Biochemist: The target is CoA transferase subunit A from a Thermoproteota archaeon, possibly just one domain of it.

Its sequence: MTRKVEKEVEDKIMEVEEAVKKFISNGCHIGLGGFTVQRHPMELIREIIRQRRRNLVLYGCSQGIDADILIGAGCVKRIEMAYVGDEPFVSPSPNFRRAVEERSIEWEDYSNFGATLRFVAGALGVPFMPTKSMLGSDMITKWGISSRSRKRRKDPRLAKKKLAVIDCPFTGEKVALVPACKPEVAIIHAQMCGGKGTVRILGQTFADEFKPELLKRS

The starting 67-residue minibinder: SLPDRPILVLFPARRDERGERRARALARELLPDRVVIIVPPSAESDDDLLSVPETAEIARAAIPFFS

Here is the predicted structure of the unmutated complex.
Amino acid sequence: MTRKVEKEVEDKIMEVEEAVKKFISNGCHIGLGGFTVQRHPMELIREIIRQRRRNLVLYGCSQGIDADILIGAGCVKRIEMAYVGDEPFVSPSPNFRRAVEERSIEWEDYSNFGATLRFVAGALGVPFMPTKSMLGSDMITKWGISSRSRKRRKDPRLAKKKLAVIDCPFTGEKVALVPACKPEVAIIHAQMCGGKGTVRILGQTFADEFKPELLKRS
Amino acid sequence: SLPDRPILVLFPARRDERGERRARALARELLPDRVVIIVPPSAESDDDLLSVPETAEIARAAIPFFS
């Protein structure tokens, strides 16, 4: 029993080179998580680049230099996130902005809460989650990947629509439905968390909107 | 065996016996979860290192979102 446990432990520890080789192939769908106010998982990101990974699809909430470097290195086909920038509220990261302007990547934006709910839907095994986030914004009507493009692609890993708006059958309120995402690999960097024993996963917006009890369970 | 849809946790740990024990303790704490511990080349200061319990708490909080 104990020796079987120790072997299982050893099999679950590896260096960045082996991890990229085993789990991050070309075309991988990657969920990026973690505490973006501290350090980025740069060692793993650099190894992805060194192994020349291509056509990656990145999912996340608010991401920074990790996503931007991958875009700049030509590793990324599609981003489905809330934001890619060094500082929120100032400007997008330079490689991300350039790639969107030149249309060298596919980009779909959601609110931070909307992006988070896509992960929740995937984890629960449901096809979508409802939210009031994004209602009344251009995110509802202006899609980075048009409905026509999604239909023409015949890509089973790309949702047929960015979102849908319905009248809630229980309350009559309008709600936006965001489709599930289910990445093949998630990357989390264990760094020093600022603040008073609070841990934030998938960005601060998720913690603010869900009441941290679900996320902090400390 | 290795998980199909792993959660990769980068755990900055020293490249010595202490760092190796900390990485094994973290991996043991998270069994049988779908977590794989990635030890990057080096950590430069102790201020950048989370404890094993702190890292395990972070990893457990993330698991429901990536299952």
């Amino acid at each position: 029993m104990t020796r079987k446990v120790e072997k299982e432990v050893e099999d679950k520890i590896m260096e960045v080179e082996e991890a990229v080789k085993k789990f991050i192939s070309n075309g991988c769908h990657i969920g990026l998580g973690g505490f973006t106010v501290q350090r980025h998982p740069m060692e793993l990101i650099r190894e992805i680049i060194r192994q020349r990974r291509r056509n990656l699809v990145l999912y996340g909430c608010s991401q920074g230099i990790d996503a931007d470097i991958l875009i700049g290195a030509g590793c990324v086909k599609r981003i489905e996130m809330a934001y890619v920038g060094d500082e929120p509220f100032v400007s997008p990261s330079p490689n991300f902005r350039r790639a969107v302007e030149e249309r060298s990547i596919e980009w779909e934006d959601y609110s931070n809460f909307g992006a988070t709910l896509r992960f929740v839907a995937g984890a629960l095994g449901v096809p979508f989650m409802p939210t009031k986030s994004m209602l009344g914004s251009d995110m509802i009507t202006k899609w980075g990947i048009s409905s026509r493009s999604r239909k023409r692609r015949k890509d089973p890993r790309l949702a047929k629509k960015k979102l849908a708006v319905i009248d809630c059958p229980f309350t009559g309120e309008k709600v936006a439905l965001v489709p599930a995402c289910k990445p093949e690999v998630a990357i989390i960097h264990a760094q020093m968390c600022g603040g008073k024993g609070t841990v934030r996963i998938l960005g601060q917006t998720f913690a603010d909107e869900f009441k941290p009890e679900l996320l902090k369970r400390s | 065996s290795l998980p199909d849809r792993p959660i990769l946790v980068l755990f900055p740990a020293r490249r010595d016996e202490r760092g190796e024990r900390r990485a094994r303790a973290l991996a043991r704490e998270l069994l049988p979860d779908r977590v794989v511990i990635i030890v990057p080349p080096s950590a430069e200061s102790d201020d950048d290192l989370l404890s094993v319990p702190e890292t395990a708490e972070i990893a457990r909080a993330a698991i429901p979102f990536f299952s």

What is the site like?

Structural biologist: It centres on the target strand from V185 to I188, with nearby helices and loops supplying hydrophobic patches and charged residues. Every structure and binding outcome here is computed, with no experiment behind it.

Biochemist: True or false: the R5E+R24K+P64F design is predicted to outperform the starting binder, our running best.

Structural biologist: False, it is predicted to underperform badly. Binder R5 lies against target K182 and E184 and hydrogen-bonds to the P183 backbone, R24 forms a salt bridge with target E10, and P64 only grazes target A123. The mutant has no reliable placement, so the three effects cannot be separated.

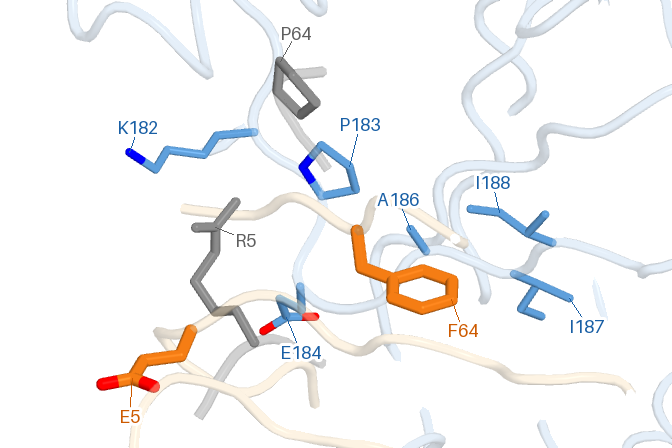
P64F and R5E overlaid on the earlier pose near target K182, P183 and E184, with old side chains gray, new ones orange and target residues blue. Each close-up shows one of several predicted models, with close polar atoms joined by dashes; the description keeps to bonds found in a majority of the models.

Biochemist: Tell me whether V9D+I38V+E57S leaves predicted binding better or worse.

Structural biologist: Far worse. Binder I38 rests against target M14, V16 and A19, while binder V9 and E57 are peripheral. No dependable complex emerges. Trimming I38 could loosen that patch, and aspartate suits strands poorly, but neither mutation is tested alone.

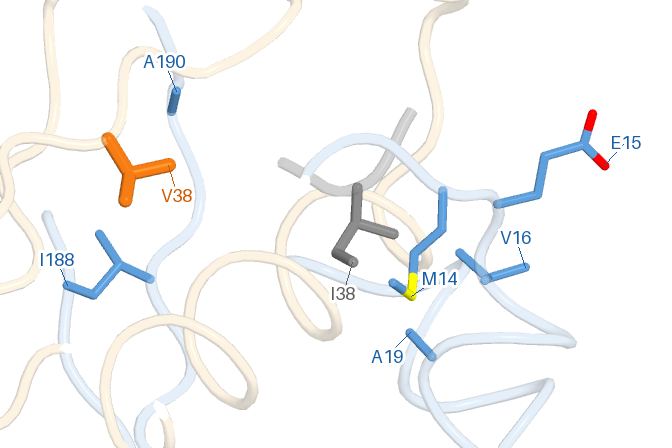
I38V overlaid on the earlier pose beside target M14, V16 and A19.

Biochemist: How does binding shift, if at all, with R24H?

Structural biologist: The prediction shifts sharply downward. Binder R24, on the first helix, lies along target V9 and I13 and pairs its charge with E10. Histidine is shorter and mostly neutral, so it probably cannot do both jobs, though the mutant's placement is too uncertain to check.

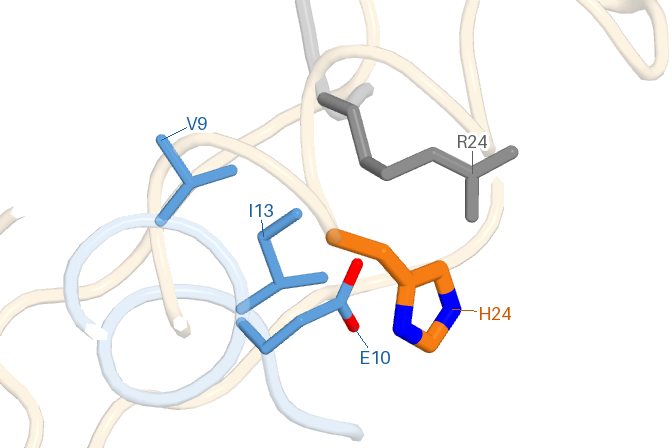
R24H overlaid on the earlier pose beside target V9, E10 and I13.

Biochemist: Predict the effect of I7Y on complex formation.

Structural biologist: Complex formation is predicted to be strongly disfavoured. Binder I7, in the first strand, fits against target A186 and I188; tyrosine merely brushes A186. Neighbouring binder R5 and P6 also lose packing, despite small gains elsewhere. A compact, branched hydrophobe seems to fit here better than a large ring with a hydroxyl.

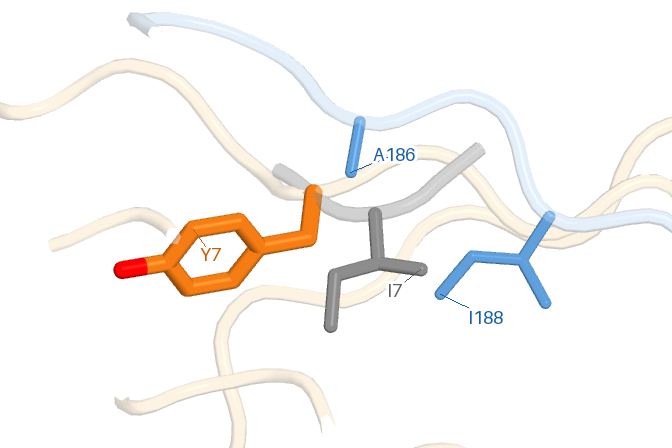
I7Y beside target A186 and I188.

Biochemist: Is F65R a predicted gain or a loss for binding?

Structural biologist: Seemingly a large loss. Binder F65, on the second helix, sits against target V120, L202 and F206. With arginine, the binder cannot be placed with confidence. Presumably this greasy patch has little to offer a charged group in exchange for the water it must shed.

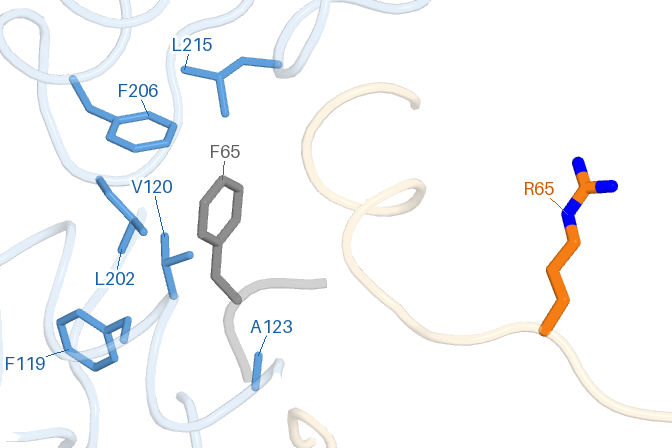
F65R overlaid on the earlier pose near target V120, L202 and F206.

Biochemist: True or false: I37V+D48E+A61P makes it a weaker binder.

Structural biologist: True, much weaker in the prediction. Binder I37 makes backbone hydrogen bonds with target K12 and M14 and leans on I13; D48 and A61 hardly reach the target. The mutant yields no trustworthy arrangement. Proline could disrupt the second helix, but the other mutations may contribute.

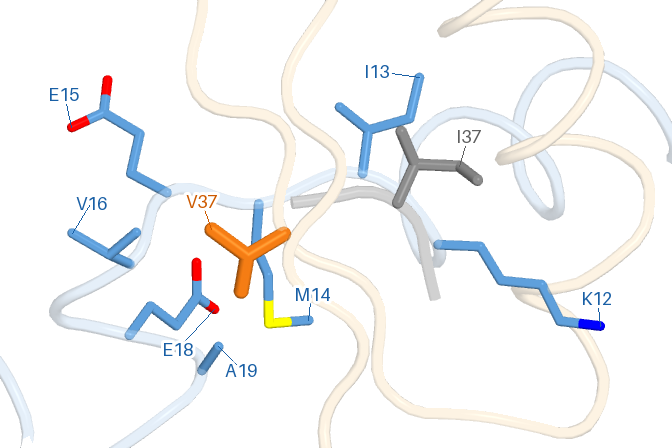
I37V overlaid on the earlier pose beside target K12, I13 and M14.

Biochemist: True or false: L8D+P12A+A23Y would outperform the running best.

Structural biologist: False, it is expected to fall far short. Binder L8 pairs its backbone with target A186 and I188, and its side chain meets target F23, V185 and I187. Binder A23 touches target I13, and P12 skims target H189. No credible pose remains. Burying aspartate in place of L8 is a plausible cause, as is crowding by tyrosine.

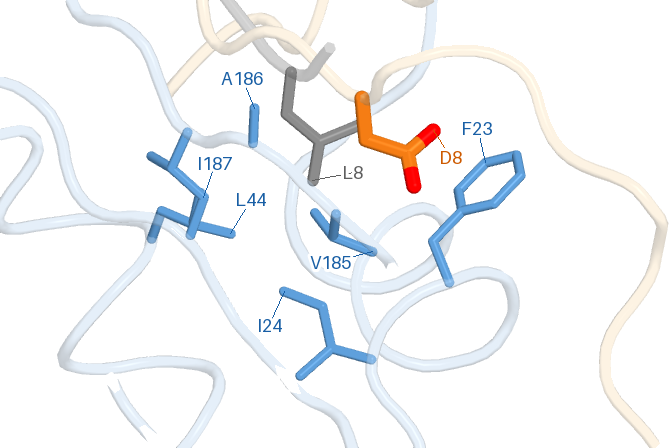
L8D among target F23, V185 and I187.

Biochemist: Does E20R+D33Y+S42D leave binding better or worse?

Structural biologist: Better, as modelled, and this design becomes the running best. Binder position 20 has no consistent contact either way, Y33 keeps the backbone hydrogen bond that D33 makes to target K12, and D42 comes just within reach of target E43. Some packing elsewhere is lost. The contacts don't explain the gain, and no single mutation can claim it.

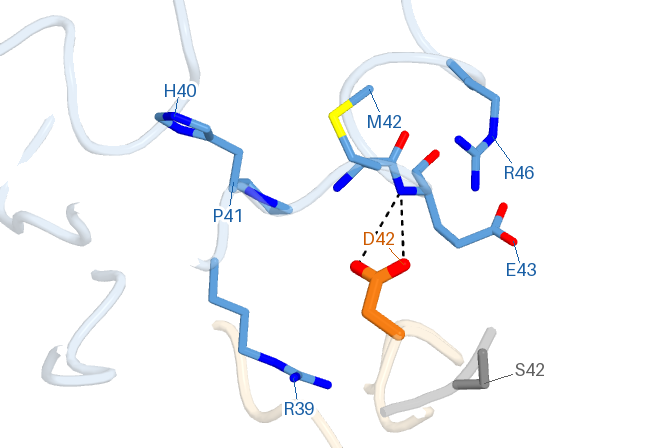
S42D near target R39, E43 and R46, with the old binder overlaid on the new pose.

Biochemist: On that background, which way does binding shift with A61E?

Structural biologist: It shows essentially no predicted shift. Neither alanine nor glutamate at this position in the binder's second helix makes lasting contact with the target, which probably explains why a charge is tolerated. The running best stays.

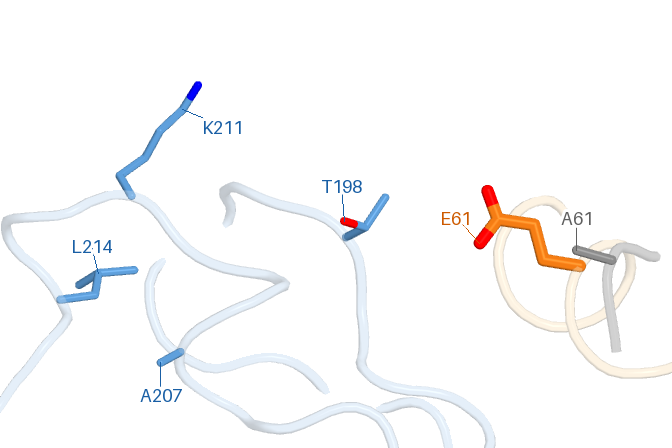
A61E with target T198, A207, K211 and L214.

Biochemist: Predict what E57V+I58V+F66N does to complex formation.

Structural biologist: It is predicted to be heavily disfavoured. In the running best, binder E57 touches target L214, I58 meets target A190 and I201, and F66 nestles against target G31, G33, F119 and A186. All three replacements lose contact, and the binder moves. Smaller side chains, one of them polar, probably leave the second helix poorly anchored, though their shares are unknown.

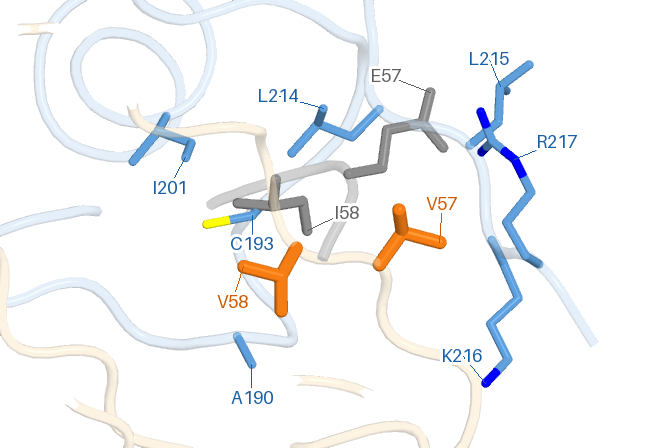
I58V and E57V near target A190, I201 and L214.

Biochemist: Is L8Y+V39N+F65D a gain or a loss?

Structural biologist: A large predicted loss. Tyrosine at binder position 8 gives up leucine's packing and its backbone bonds to target A186 and I188. N39 loses valine's backbone bond to target M14, and D65 leaves target T116, V120 and F206. The binder repositions. No mutation is isolated, but position 65 has now fared poorly with either charge, consistent with a need for a hydrophobe.

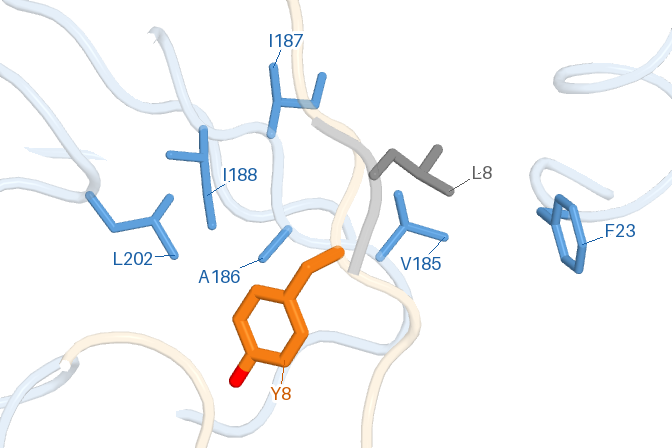
L8Y near target F23, V185, A186 and I188.

Biochemist: True or false: L10I+A27L+E57Y weakens binding.

Structural biologist: True, it is predicted to be weaker. Binder I10 keeps leucine's contacts with target P41, L44 and H189 and adds a backbone bond to A190, but loses I187. L27 meets target V9, K12 and I13 just as alanine does, while Y57 trades target L214 for a glancing touch on R200. The binder settles differently, perhaps to accommodate the altered shapes; the responsible mutation is unclear.

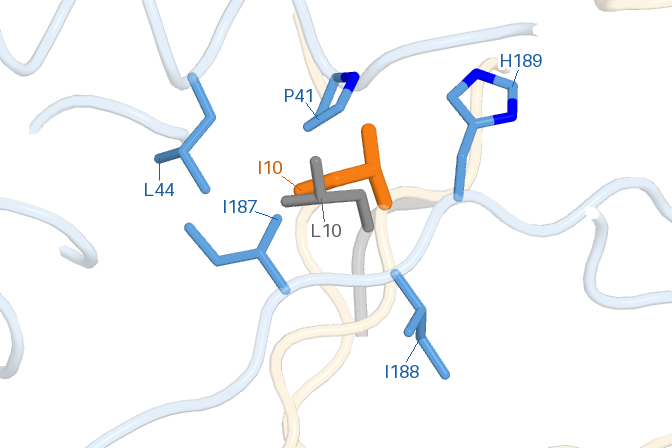
L10I among target P41, L44, I187 and H189.

Biochemist: True or false: L50I would outperform the running best.

Structural biologist: False, the two are predicted to roughly tie. Binder L50, in a loop, lies on target A190, Q191 and M192. Isoleucine keeps the first two and lets go of M192, with minor gains elsewhere. A similar hydrophobe apparently serves, and the running best is unchanged.

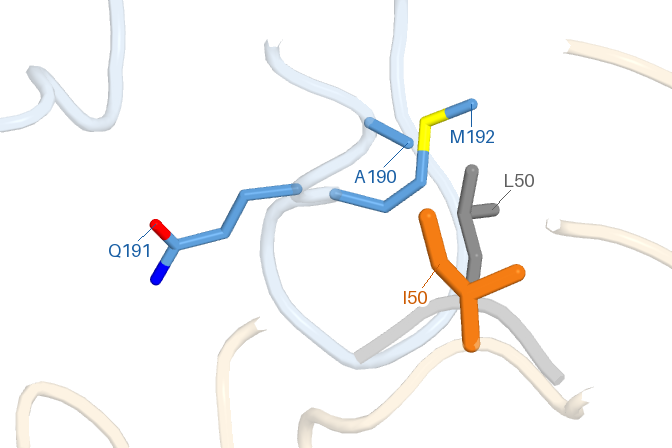
L50I beside target A190, Q191 and M192.

Biochemist: Tell me whether L49G leaves binding better or worse.

Structural biologist: Neither; predicted binding looks about equal. Binder L49 only brushes target R39 and Q191, and glycine makes no lasting contact. This loop side chain seems to contribute little, and the mutation is not carried forward.

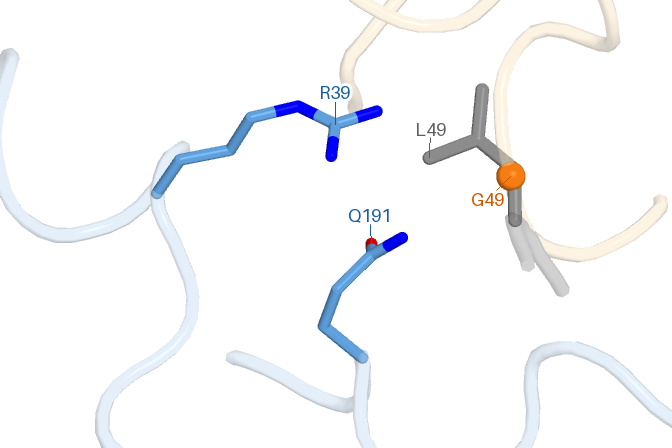
L49G near target R39 and Q191.

Biochemist: How does binding shift, if at all, with P41L?

Structural biologist: It shifts strongly upward in the prediction, giving a new running best. Binder P41, in the second strand, touches only target E43. Leucine keeps that and also reaches target V16 and P41, probably covering hydrophobic surface that proline leaves open. Removing proline also frees the backbone, which may help. Binder R15 gains a salt bridge to target E43, while R28 loses its bridge to target E6.

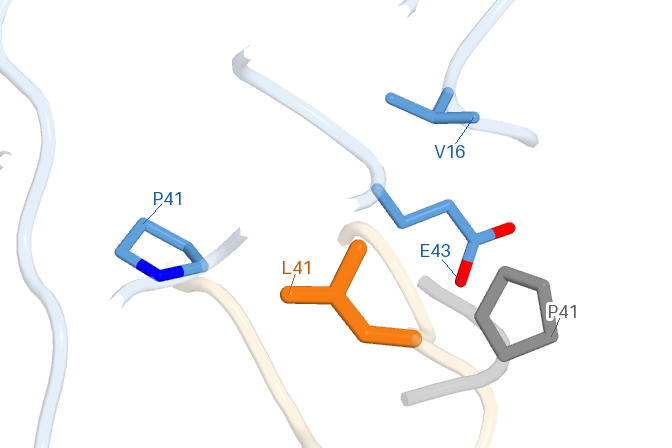
Binder P41L beside target V16, P41 and E43.

Biochemist: Predict the effect of R5E+L31E+D42R on complex formation.

Structural biologist: It is predicted to be strongly disfavoured. Binder E5 still touches target E184, now acid against acid, but loses arginine's contact with K182 and its hydrogen bond to the P183 backbone. E31 abandons leucine's packing against target E8 and V9. R42 loses the backbone hydrogen bond between D42 and target E43, and binder R15's bridge to E43 disappears. Even charges that look complementary, such as E5 with target K182, don't rescue this combination.

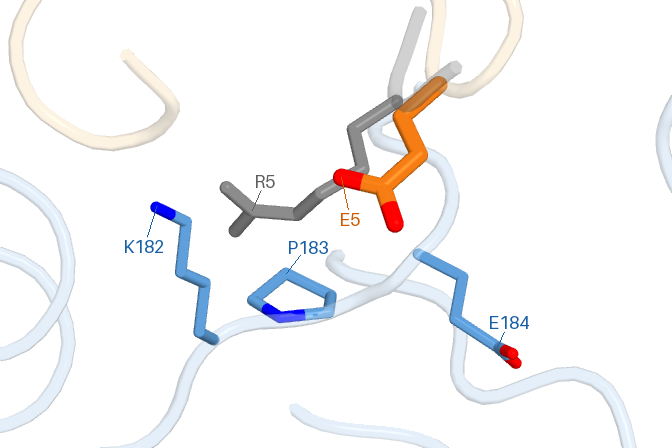
R5E beside target K182, P183 and E184.

Biochemist: Which design is best overall?

Structural biologist: The one carrying E20R+D33Y+P41L+S42D. It is predicted to bind far better than the start, with a confidently modelled interface.

Its sequence: SLPDRPILVLFPARRDERGRRRARALARELLPYRVVIIVPLDAESDDDLLSVPETAEIARAAIPFFS

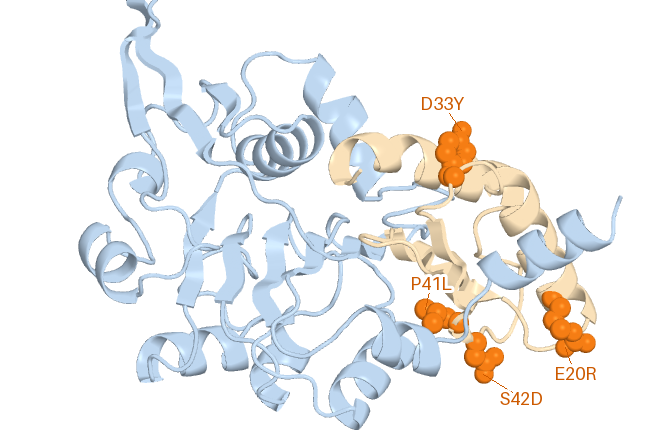
The whole final complex, with the target pale blue, the binder pale orange and side chains that differ from the start as orange spheres.

Biochemist: So what does this target want from a binder?

Structural biologist: The predictions favour a binder strand paired with the backbone of target A186 and I188, carrying aliphatic side chains at binder positions 7, 8 and 10. They favour leucine at binder 41, against target V16, P41 and E43, and phenylalanine at binder 65, against target V120 and F206. Binder I58 and F66 appear to anchor the second helix too, though that evidence, like that for L8 and L10, comes from combined mutations.

At the edges, arginine is preferred to histidine at binder 24, near target V9, and both designs carrying R5E fare poorly, albeit alongside other mutations. Binder positions 49, 50 and 61 tolerate the single changes tried. The predictions argue against tyrosine at binder 7, charges on the hydrophobic patches, and shrinking the second helix's anchors together.